The target is the ATPase F1/V1/A1 complex alpha/beta subunit N-terminal domain-containing protein from an Armatimonadota bacterium.

Target sequence: MVVGKIWRISGPLVIAENMKGAQVYEVVEVGDEALIGEIIGLEGDRAIIQVYEDTGGLTVGEKVVGTGKPLLPY

Starting nanobody, numbered sequentially along the chain: QVQLVESGGGSVQAGGSLRLSCAASGNTFSLIAMGWFRQGPGKEREGVASIIWNIGKTYYTDSVKGRFTISQDNAKNTIYLQMNSLKPEDTAMYFCAGANTLLVRDGKPSNFAYWGRGTQVTVSS

In silico complex, binder last:
């Protein structure tokens, strides 16, 4: 289980750091409210995340928790 | 087309337990989430609990937290609602619902595309 933290928030996009081991298309829980997002890119130990819920309450430094699973089953 | 069939409703005394089941059939590949709603006499339909299939994330309305548990059996395309410590105010028609979206946190019926016919739960004092 990957646990990182929010490094940057830009509208519905969140960049998280400390995301080594995360995978593209992995569903993640973003922030203390555990908003649902999806990793759309990886750069080093950072993940670029599309957040599907309102990000207005998020702040830099909140946790990001990987689920290890994509939205669609295989 | 997705079909949802509830079962397990009935009458119990306050403090009792019931377990509801909902089997999904048809083109279930589009189901991202499922959940339970309830509607009491003269009241609006309200969300009770929901689960996102692939990741197992659950949501509950505050009045049932700690008493009700939603769960899933992927092999049977079935969700369950274990209802413990039942109260008379839990009396309602309980509906199974399915969604093509993961946006089910707020428990709004409008996010759910598929509905069962419902099963009655009656809790007597």
């Amino acid at each position: 289980m990957v646990v990182g933290k929010i490094w940057r928030i830009s509208g519905p996009l969140v960049i998280a750091e400390n995301m080594k081991g995360a995978q593209v298309y992995e569903v993640v829980e973003v922030g203390d409210e555990a908003l649902i997002g999806e990793i759309i890119g990886l750069e080093g130990d950072r993940a670029i995340i599309q957040v599907y819920e309102d990000t207005g309450g998020l702040t830099v430094g909140e946790k990001v928790v990987g689920t290890g699973k994509p939205l669609l089953p295989y | 087309q997705v079909q949802l069939v509830e079962s397990g409703g009935g009458s119990v005394q306050a403090g009792g337990s019931l377990r509801l089941s909902c089997a999904a059939s048809g083109n279930t590949f589009s189901l991202i989430a499922m959940g339970w709603f309830r509607q009491g006499p003269g009241k609006e339909r309200e969300g009770v609990a929901s689960i996102i299939w692939n990741i197992g994330k659950t949501y509950y309305t505050d009045s049932v937290k700690g008493r009700f548990t939603i769960s899933q059996d992927n092999a049977k395309n079935t969700i369950y609602l274990q209802m413990n410590s039942l109260k008379p105010e839990d009396t309602a028609m309980y509906f199974c619902a399915g969604a093509n979206t993961l946006l089910v946190r707020d428990g709004k019926p409008s996010n759910f595309a598929y509905w069962g016919r419902g099963t009655q739960v009656t809790v007597s004092s």

All structures and binding outcomes here are computational estimates, and none has been measured.

The first round makes the binder mutations I32N and L102I. I32, in CDR1, rests on target L71, while L102, in CDR3, lies against target I36, Y52 and L71. The predicted effect on binding is about neutral, so the starting nanobody remains the working design. N32 only grazes target L72, and I102 keeps target I36 and L71 but loses Y52. The interface seems to tolerate this thinner packing.

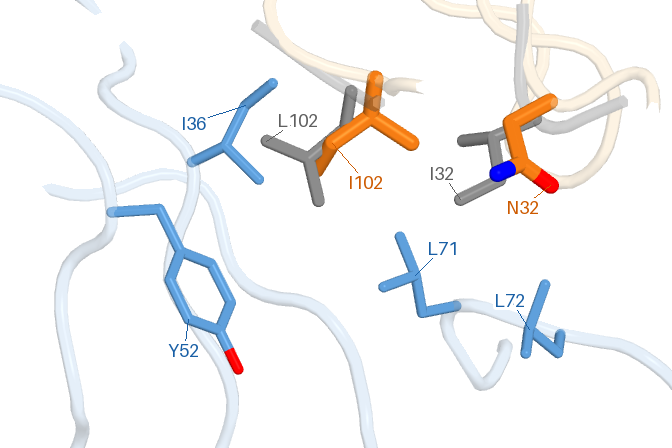
Binder mutations I32N and L102I, with old side chains in gray, new ones in orange, and target I36, Y52, L71 and L72 in blue. Only one of the repeated predictions is pictured each time, with dashes for its possible hydrogen bonds; the text follows the consensus of the predictions, so the two can differ.

Round two pairs I55T with Y59R in CDR2. I55 sits against target V27 and T67, and Y59 just brushes target I36. According to the model, the pair likely diminishes binding greatly. No reliable bound arrangement emerges. Replacing a hydrophobic partner of target V27 with a smaller, polar one may be costly, but so may the added charge.

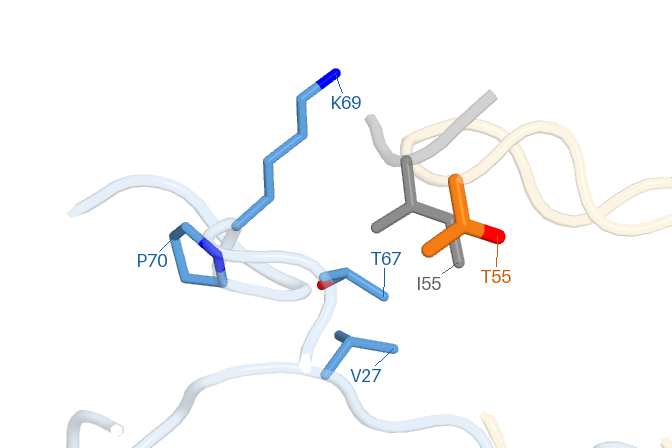
I55T with target V27, T67, K69 and P70.

Round three tries L102F, at the leucine touching target I36, Y52 and L71. The variant ranks higher for predicted binding and becomes the working design. F102 meets the same residues, while binder I32 shifts from target L71 to L72. The ring probably fits this largely nonpolar patch better than leucine does.

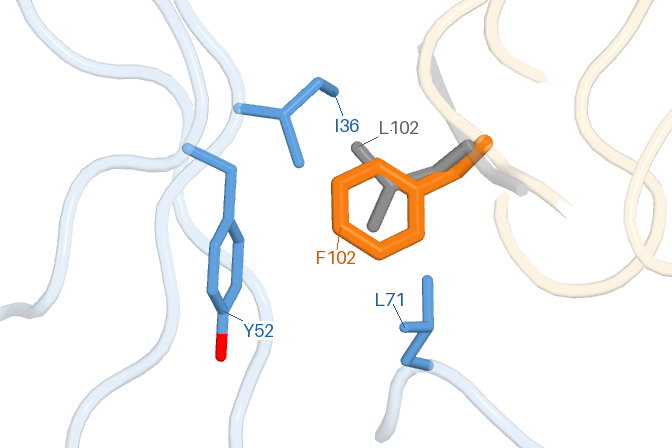
L102F with target I36, Y52 and L71.

Round four combines Y59F and L103R. Y59 lightly touches target I36 and E53, and L103, in CDR3, leans on target Y52. With both applied, modelled binding is reduced. F59 still skims target I36. R103 hydrogen-bonds to the backbone of target Y52 and lies along E53, but gives up the packing against the tyrosine. Binder I32 and N54 also lose contact with target L72 and L71, respectively, so the new bond may not repay the lost packing.

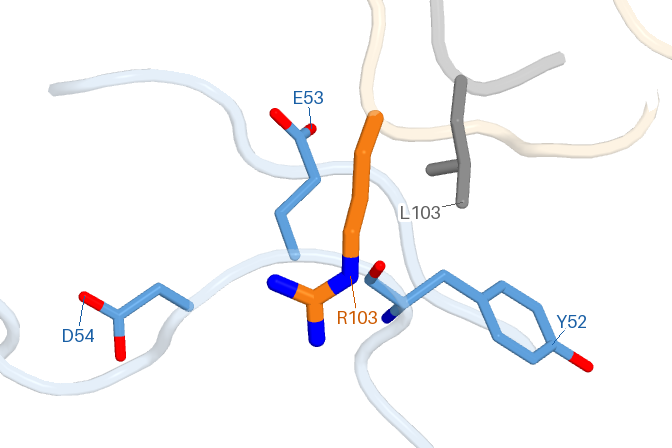
L103R with target Y52, E53 and D54.

Round five joins L103R to L31I, changing the leucine on target Y52 and a CDR1 residue with no lasting target contact. In the prediction, the pair appears to compromise binding. I31 makes no steady contact either, and R103 behaves as before. The same packing by binder I32 and N54 disappears, along with the hydrogen bond from N54 to the backbone of target P70. Suspicion falls on the shared arginine.

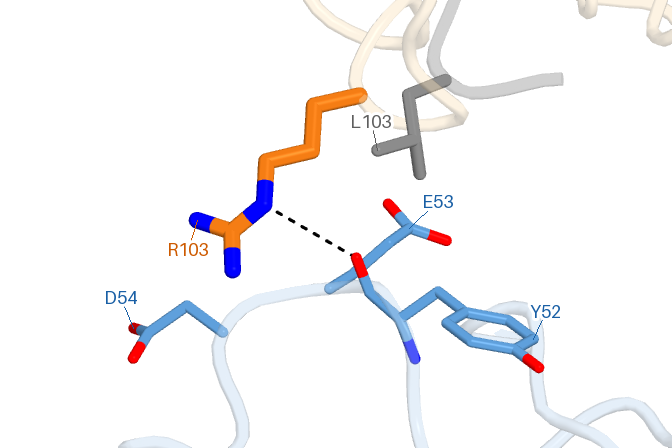
L103R beside target Y52, E53 and D54.

Round six isolates L103R, again replacing the leucine that rests on target Y52. This variant is expected to bind less tightly than the working design. R103 again bonds to the backbone of target Y52 and touches E53. Binder I32 and N54 lose the same packing, and binder K57 loses a hydrogen bond to the backbone of target A34. Arginine alone is thus enough to lower the ranking in this background, perhaps by shifting how the nanobody sits.

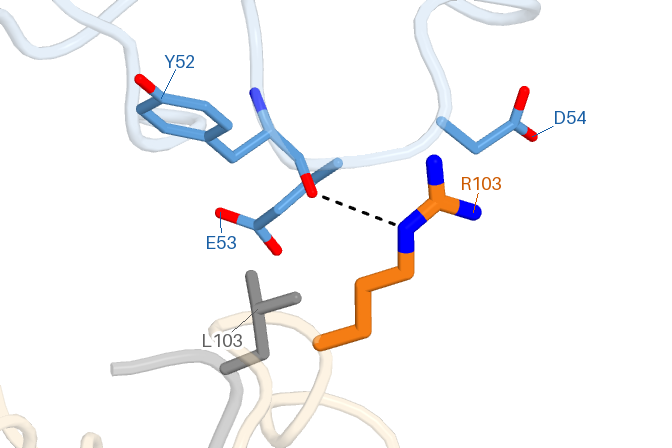
L103R near target Y52, E53 and D54.

Round seven makes L103R, at the contact with target Y52, together with N111D, at a CDR3 position with no steady partner on the target. The computed effect on binding is strongly unfavorable. R103 makes only its backbone hydrogen bond, and D111 does not engage the target. The aspartate may alter the loop's shape or charge balance, but the contacts do not explain the size of the drop.

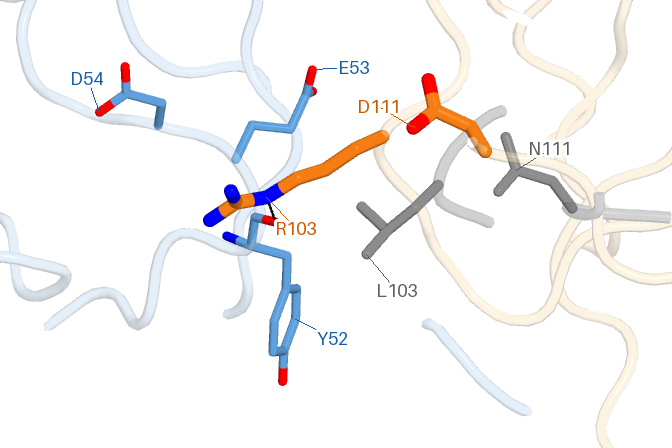
L103R and N111D with target Y52, E53 and D54.

Round eight, L103A, shortens the side chain lying on target Y52. The model suggests that binding is greatly diminished, and it cannot place the nanobody with confidence. A methyl group is probably too short to cover the tyrosine.

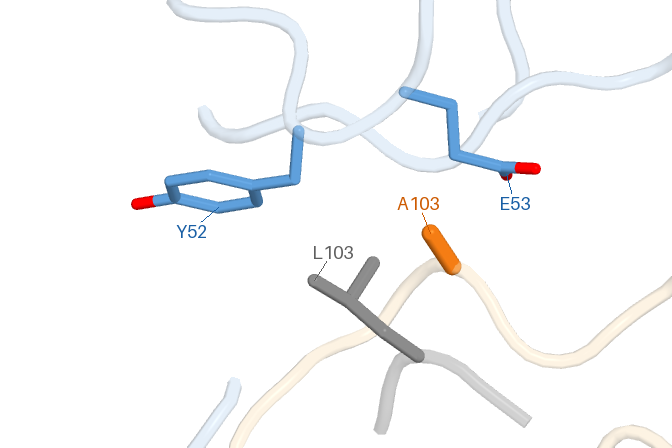
L103A with target Y52 and E53.

Round nine makes I52Y and I55K in CDR2, where I52 grazes target I36 and I55 rests on target V27. Against the working design, the variant ranks far lower for predicted binding. No dependable complex is found. A bulky ring and a charged side chain may both suit these aliphatic strand residues poorly, though their effects cannot be separated.

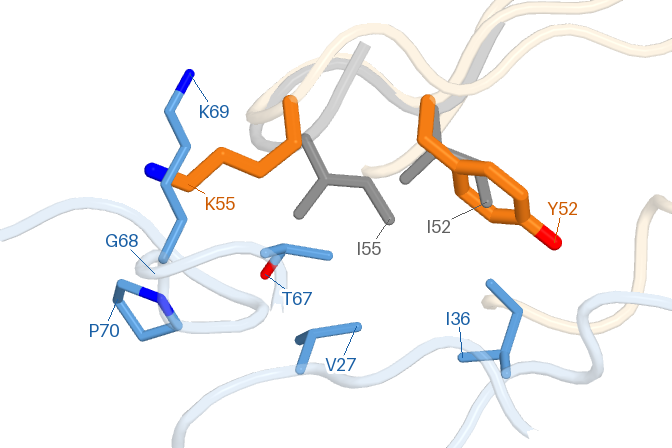
I52Y and I55K, laid onto the earlier design's pose, with target V27, I36, T67 and K69.

Round ten applies L103Q to the leucine on target Y52. With this mutation, binding is predicted to be reduced. Q103 touches target E53 instead of Y52, and binder I32, N54 and K57 lose the same contacts as in round six. Leaving the tyrosine again seems to carry a cost.

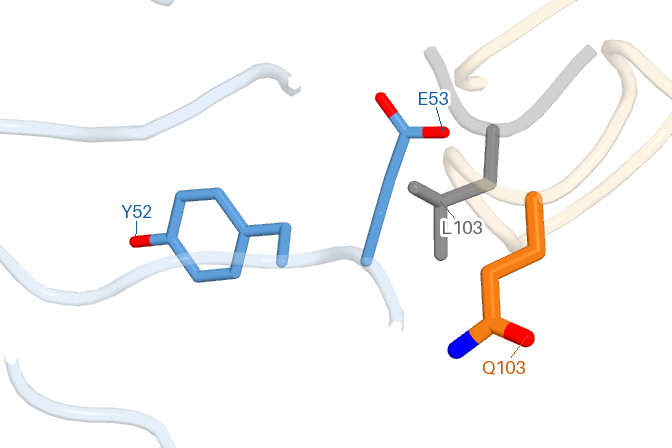
L103Q with target Y52 and E53.

Round eleven, L103F, puts an aromatic ring at the same contact with target Y52. In the calculation, it appears to weaken binding. F103 still lies against the tyrosine, so the contacts give no clear reason. Hydrophobic character alone is apparently not enough here.

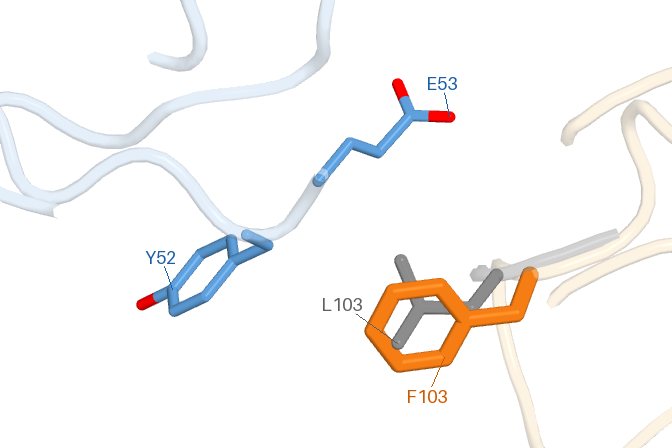
L103F with target Y52 and E53.

Round twelve pairs Y59R with R105Q. Y59 skims target I36 and E53, while R105, in CDR3, hydrogen-bonds to the backbones of target E33 and A34 and forms a salt bridge with E53. The variant is expected to bind far less tightly than the working design. Its position on the target is uncertain. Glutamine cannot supply a salt bridge, which is a plausible cause, although Y59R was also present in the steep fall of round two.

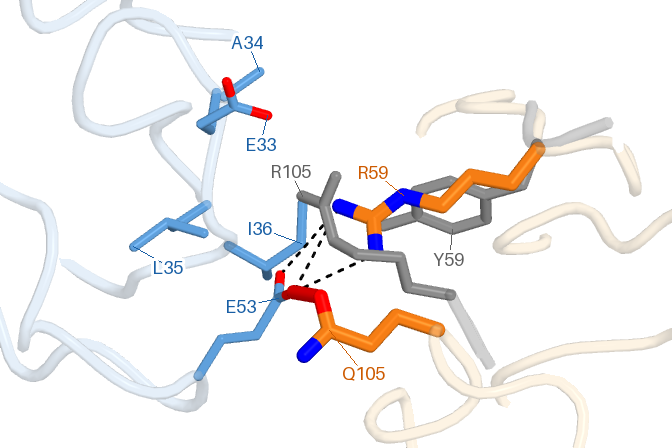
R105Q and Y59R with target E33, A34, I36 and E53.

Round thirteen makes F102R, replacing the ring that meets target I36, Y52 and L71. The predicted effect on binding is strongly unfavorable. No convincing docked structure results, probably because a charge is costly to bury in this nonpolar patch.

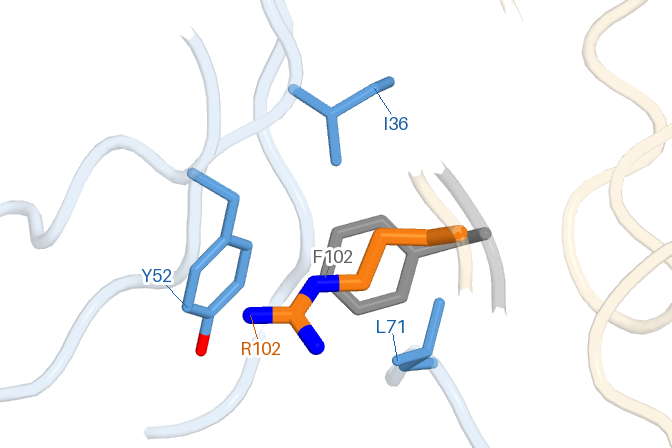
F102R with target I36, Y52 and L71.

Round fourteen combines Y59F and F102P. Y59 brushes target I36 and E53, and F102 covers target I36, Y52 and L71. According to the model, the pair likely enhances binding, and both mutations enter the working design. P102 keeps the ring's partners, while F59 has no steady target contact. Binder I32 regains target L71, and binder K57 loses its bond to the backbone of target A34. Proline may stiffen CDR3 while still offering a nonpolar surface, but neither mutation can be credited alone.

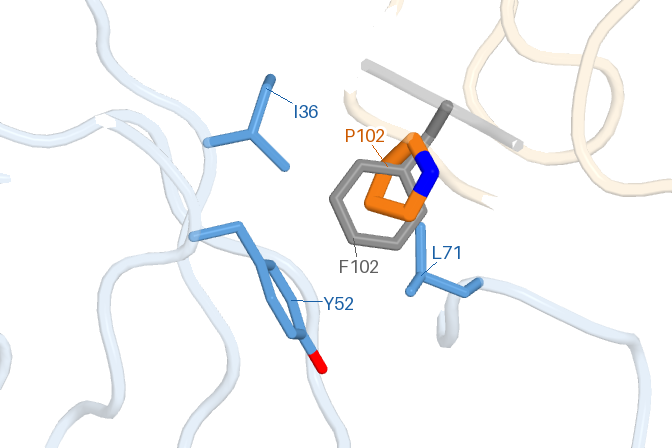
F102P with target I36, Y52 and L71.

Round fifteen makes N54H and P102A. N54, in CDR2, hydrogen-bonds to the backbone of target P70 and touches P73, while P102 sits on target I36, Y52 and L71. The variant ranks far below the working design for predicted binding. H54 spreads over target K69, P70, L71 and P73 without the hydrogen bond, and A102 reaches only target L71. Either loss could matter, and the histidine's wider contact apparently does not compensate.

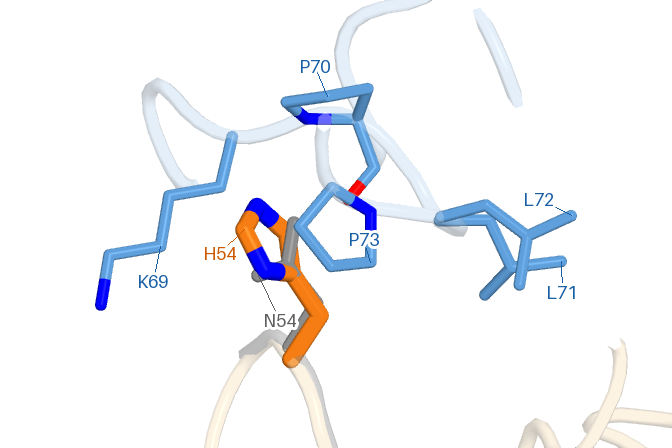
N54H with target K69, P70, L71, L72 and P73.

Round sixteen tries R105L, at the arginine that bonds to the backbones of target E33 and A34 and pairs with E53. With it applied, modelled binding is sharply reduced. L105 lies against target I36 and E53, binder I55 gains target K69, and binder K57 recovers its bond to target A34. These gains seem a poor substitute for a positive group that serves both backbone carbonyls and a carboxylate.

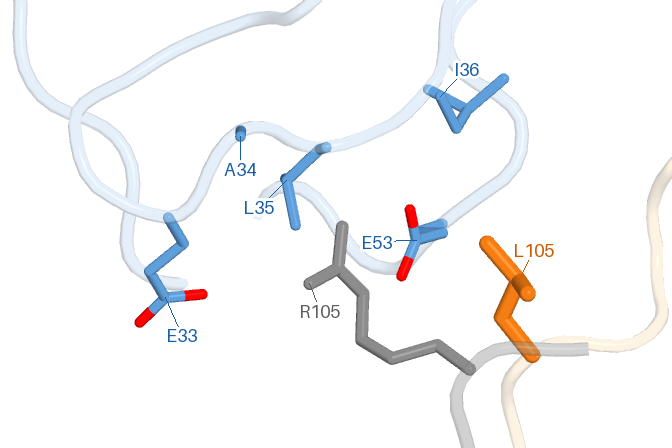
R105L with target E33, A34, I36 and E53.

Round seventeen makes I52L and W53L in the binder's CDR2. I52 rests on target I36, and W53 has no persistent target contact. In the prediction, the pair appears to boost binding, and both are carried forward. L52 still meets target I36, and L53 makes no steady contact. The contacts therefore leave the gain unexplained, though a subtle change in loop fit is possible.

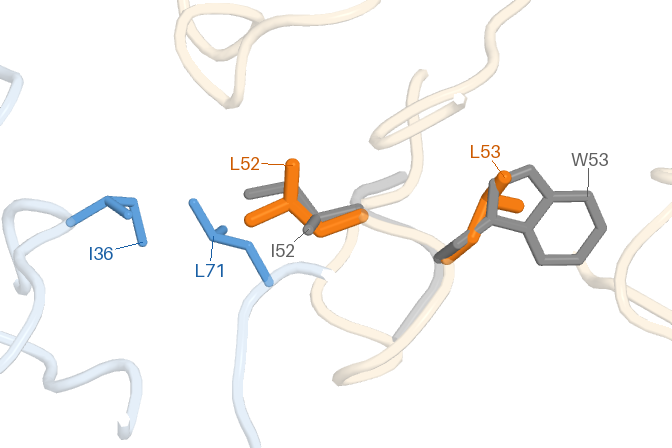
I52L and W53L with target I36 and L71.

Round eighteen returns to L103R, with the leucine now touching target Y52 and E53. The variant is expected to bind more tightly than the working design, and replaces it. R103 hydrogen-bonds to the backbone of target Y52 and this time also packs against that residue, which it did not do in earlier rounds. The mutations adopted since then, perhaps including the neighboring proline, may position the arginine to do both.

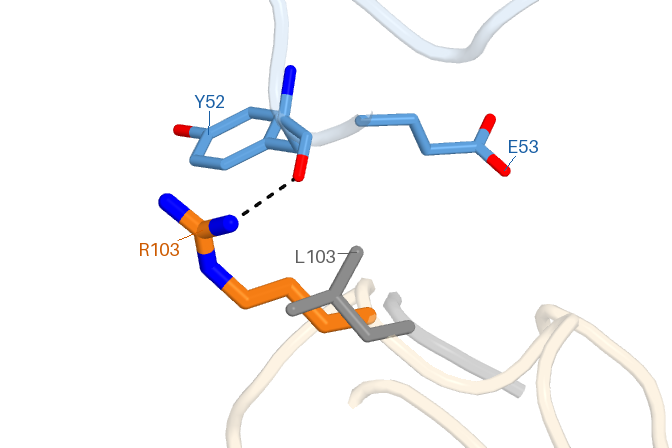
L103R with target Y52 and E53.

The best design overall carries I52L, W53L, Y59F, L102P and L103R. It ranks far above the start for predicted binding, and its interface is modelled with confidence.

Final sequence: QVQLVESGGGSVQAGGSLRLSCAASGNTFSLIAMGWFRQGPGKEREGVASILLNIGKTFYTDSVKGRFTISQDNAKNTIYLQMNSLKPEDTAMYFCAGANTPRVRDGKPSNFAYWGRGTQVTVSS

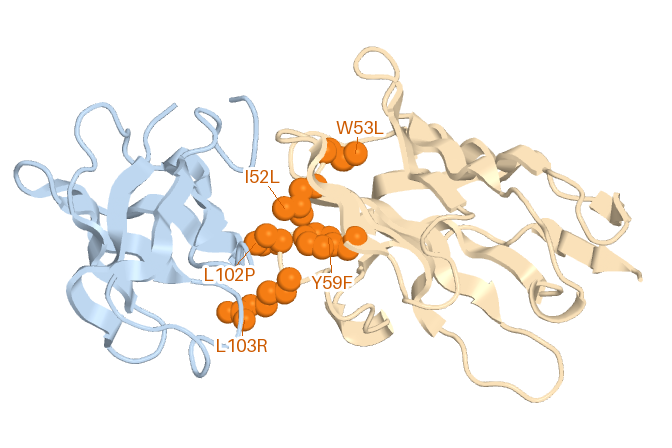
The whole final complex, with the target in pale blue, the binder in pale orange, and side chains that differ from the start as orange spheres.

The predictions favor a binder that covers this target's nonpolar surface and adds well-placed hydrogen bonds and salt bridges. In CDR3, position 102 needs a nonpolar side chain that fits against target Y52 and L71, such as phenylalanine or, in the company of binder F59, proline. Position 105 favors arginine, facing target E53 and the backbone of A34. Position 103 does best with leucine in the earlier background, and with arginine once it can both bond to and pack against target Y52.

In CDR2, the favored design sets binder L52 and F59 on target I36, and binder I55 on target V27 and K69. It keeps binder N54 bonded to the backbone of target P70, and binder K57 paired with target E29. In CDR1, F29 and I32 cover target L71, L72 and Y74. None of these CDR1 and CDR2 positions was varied alone, so their individual needs are less certain.

The predictions argue against arginine at binder position 102, alanine, glutamine or phenylalanine at 103, and leucine at 105. On the weaker evidence of paired mutations, they also disfavor polar residues at 55, arginine at 59, and giving up the hydrogen bond at 54.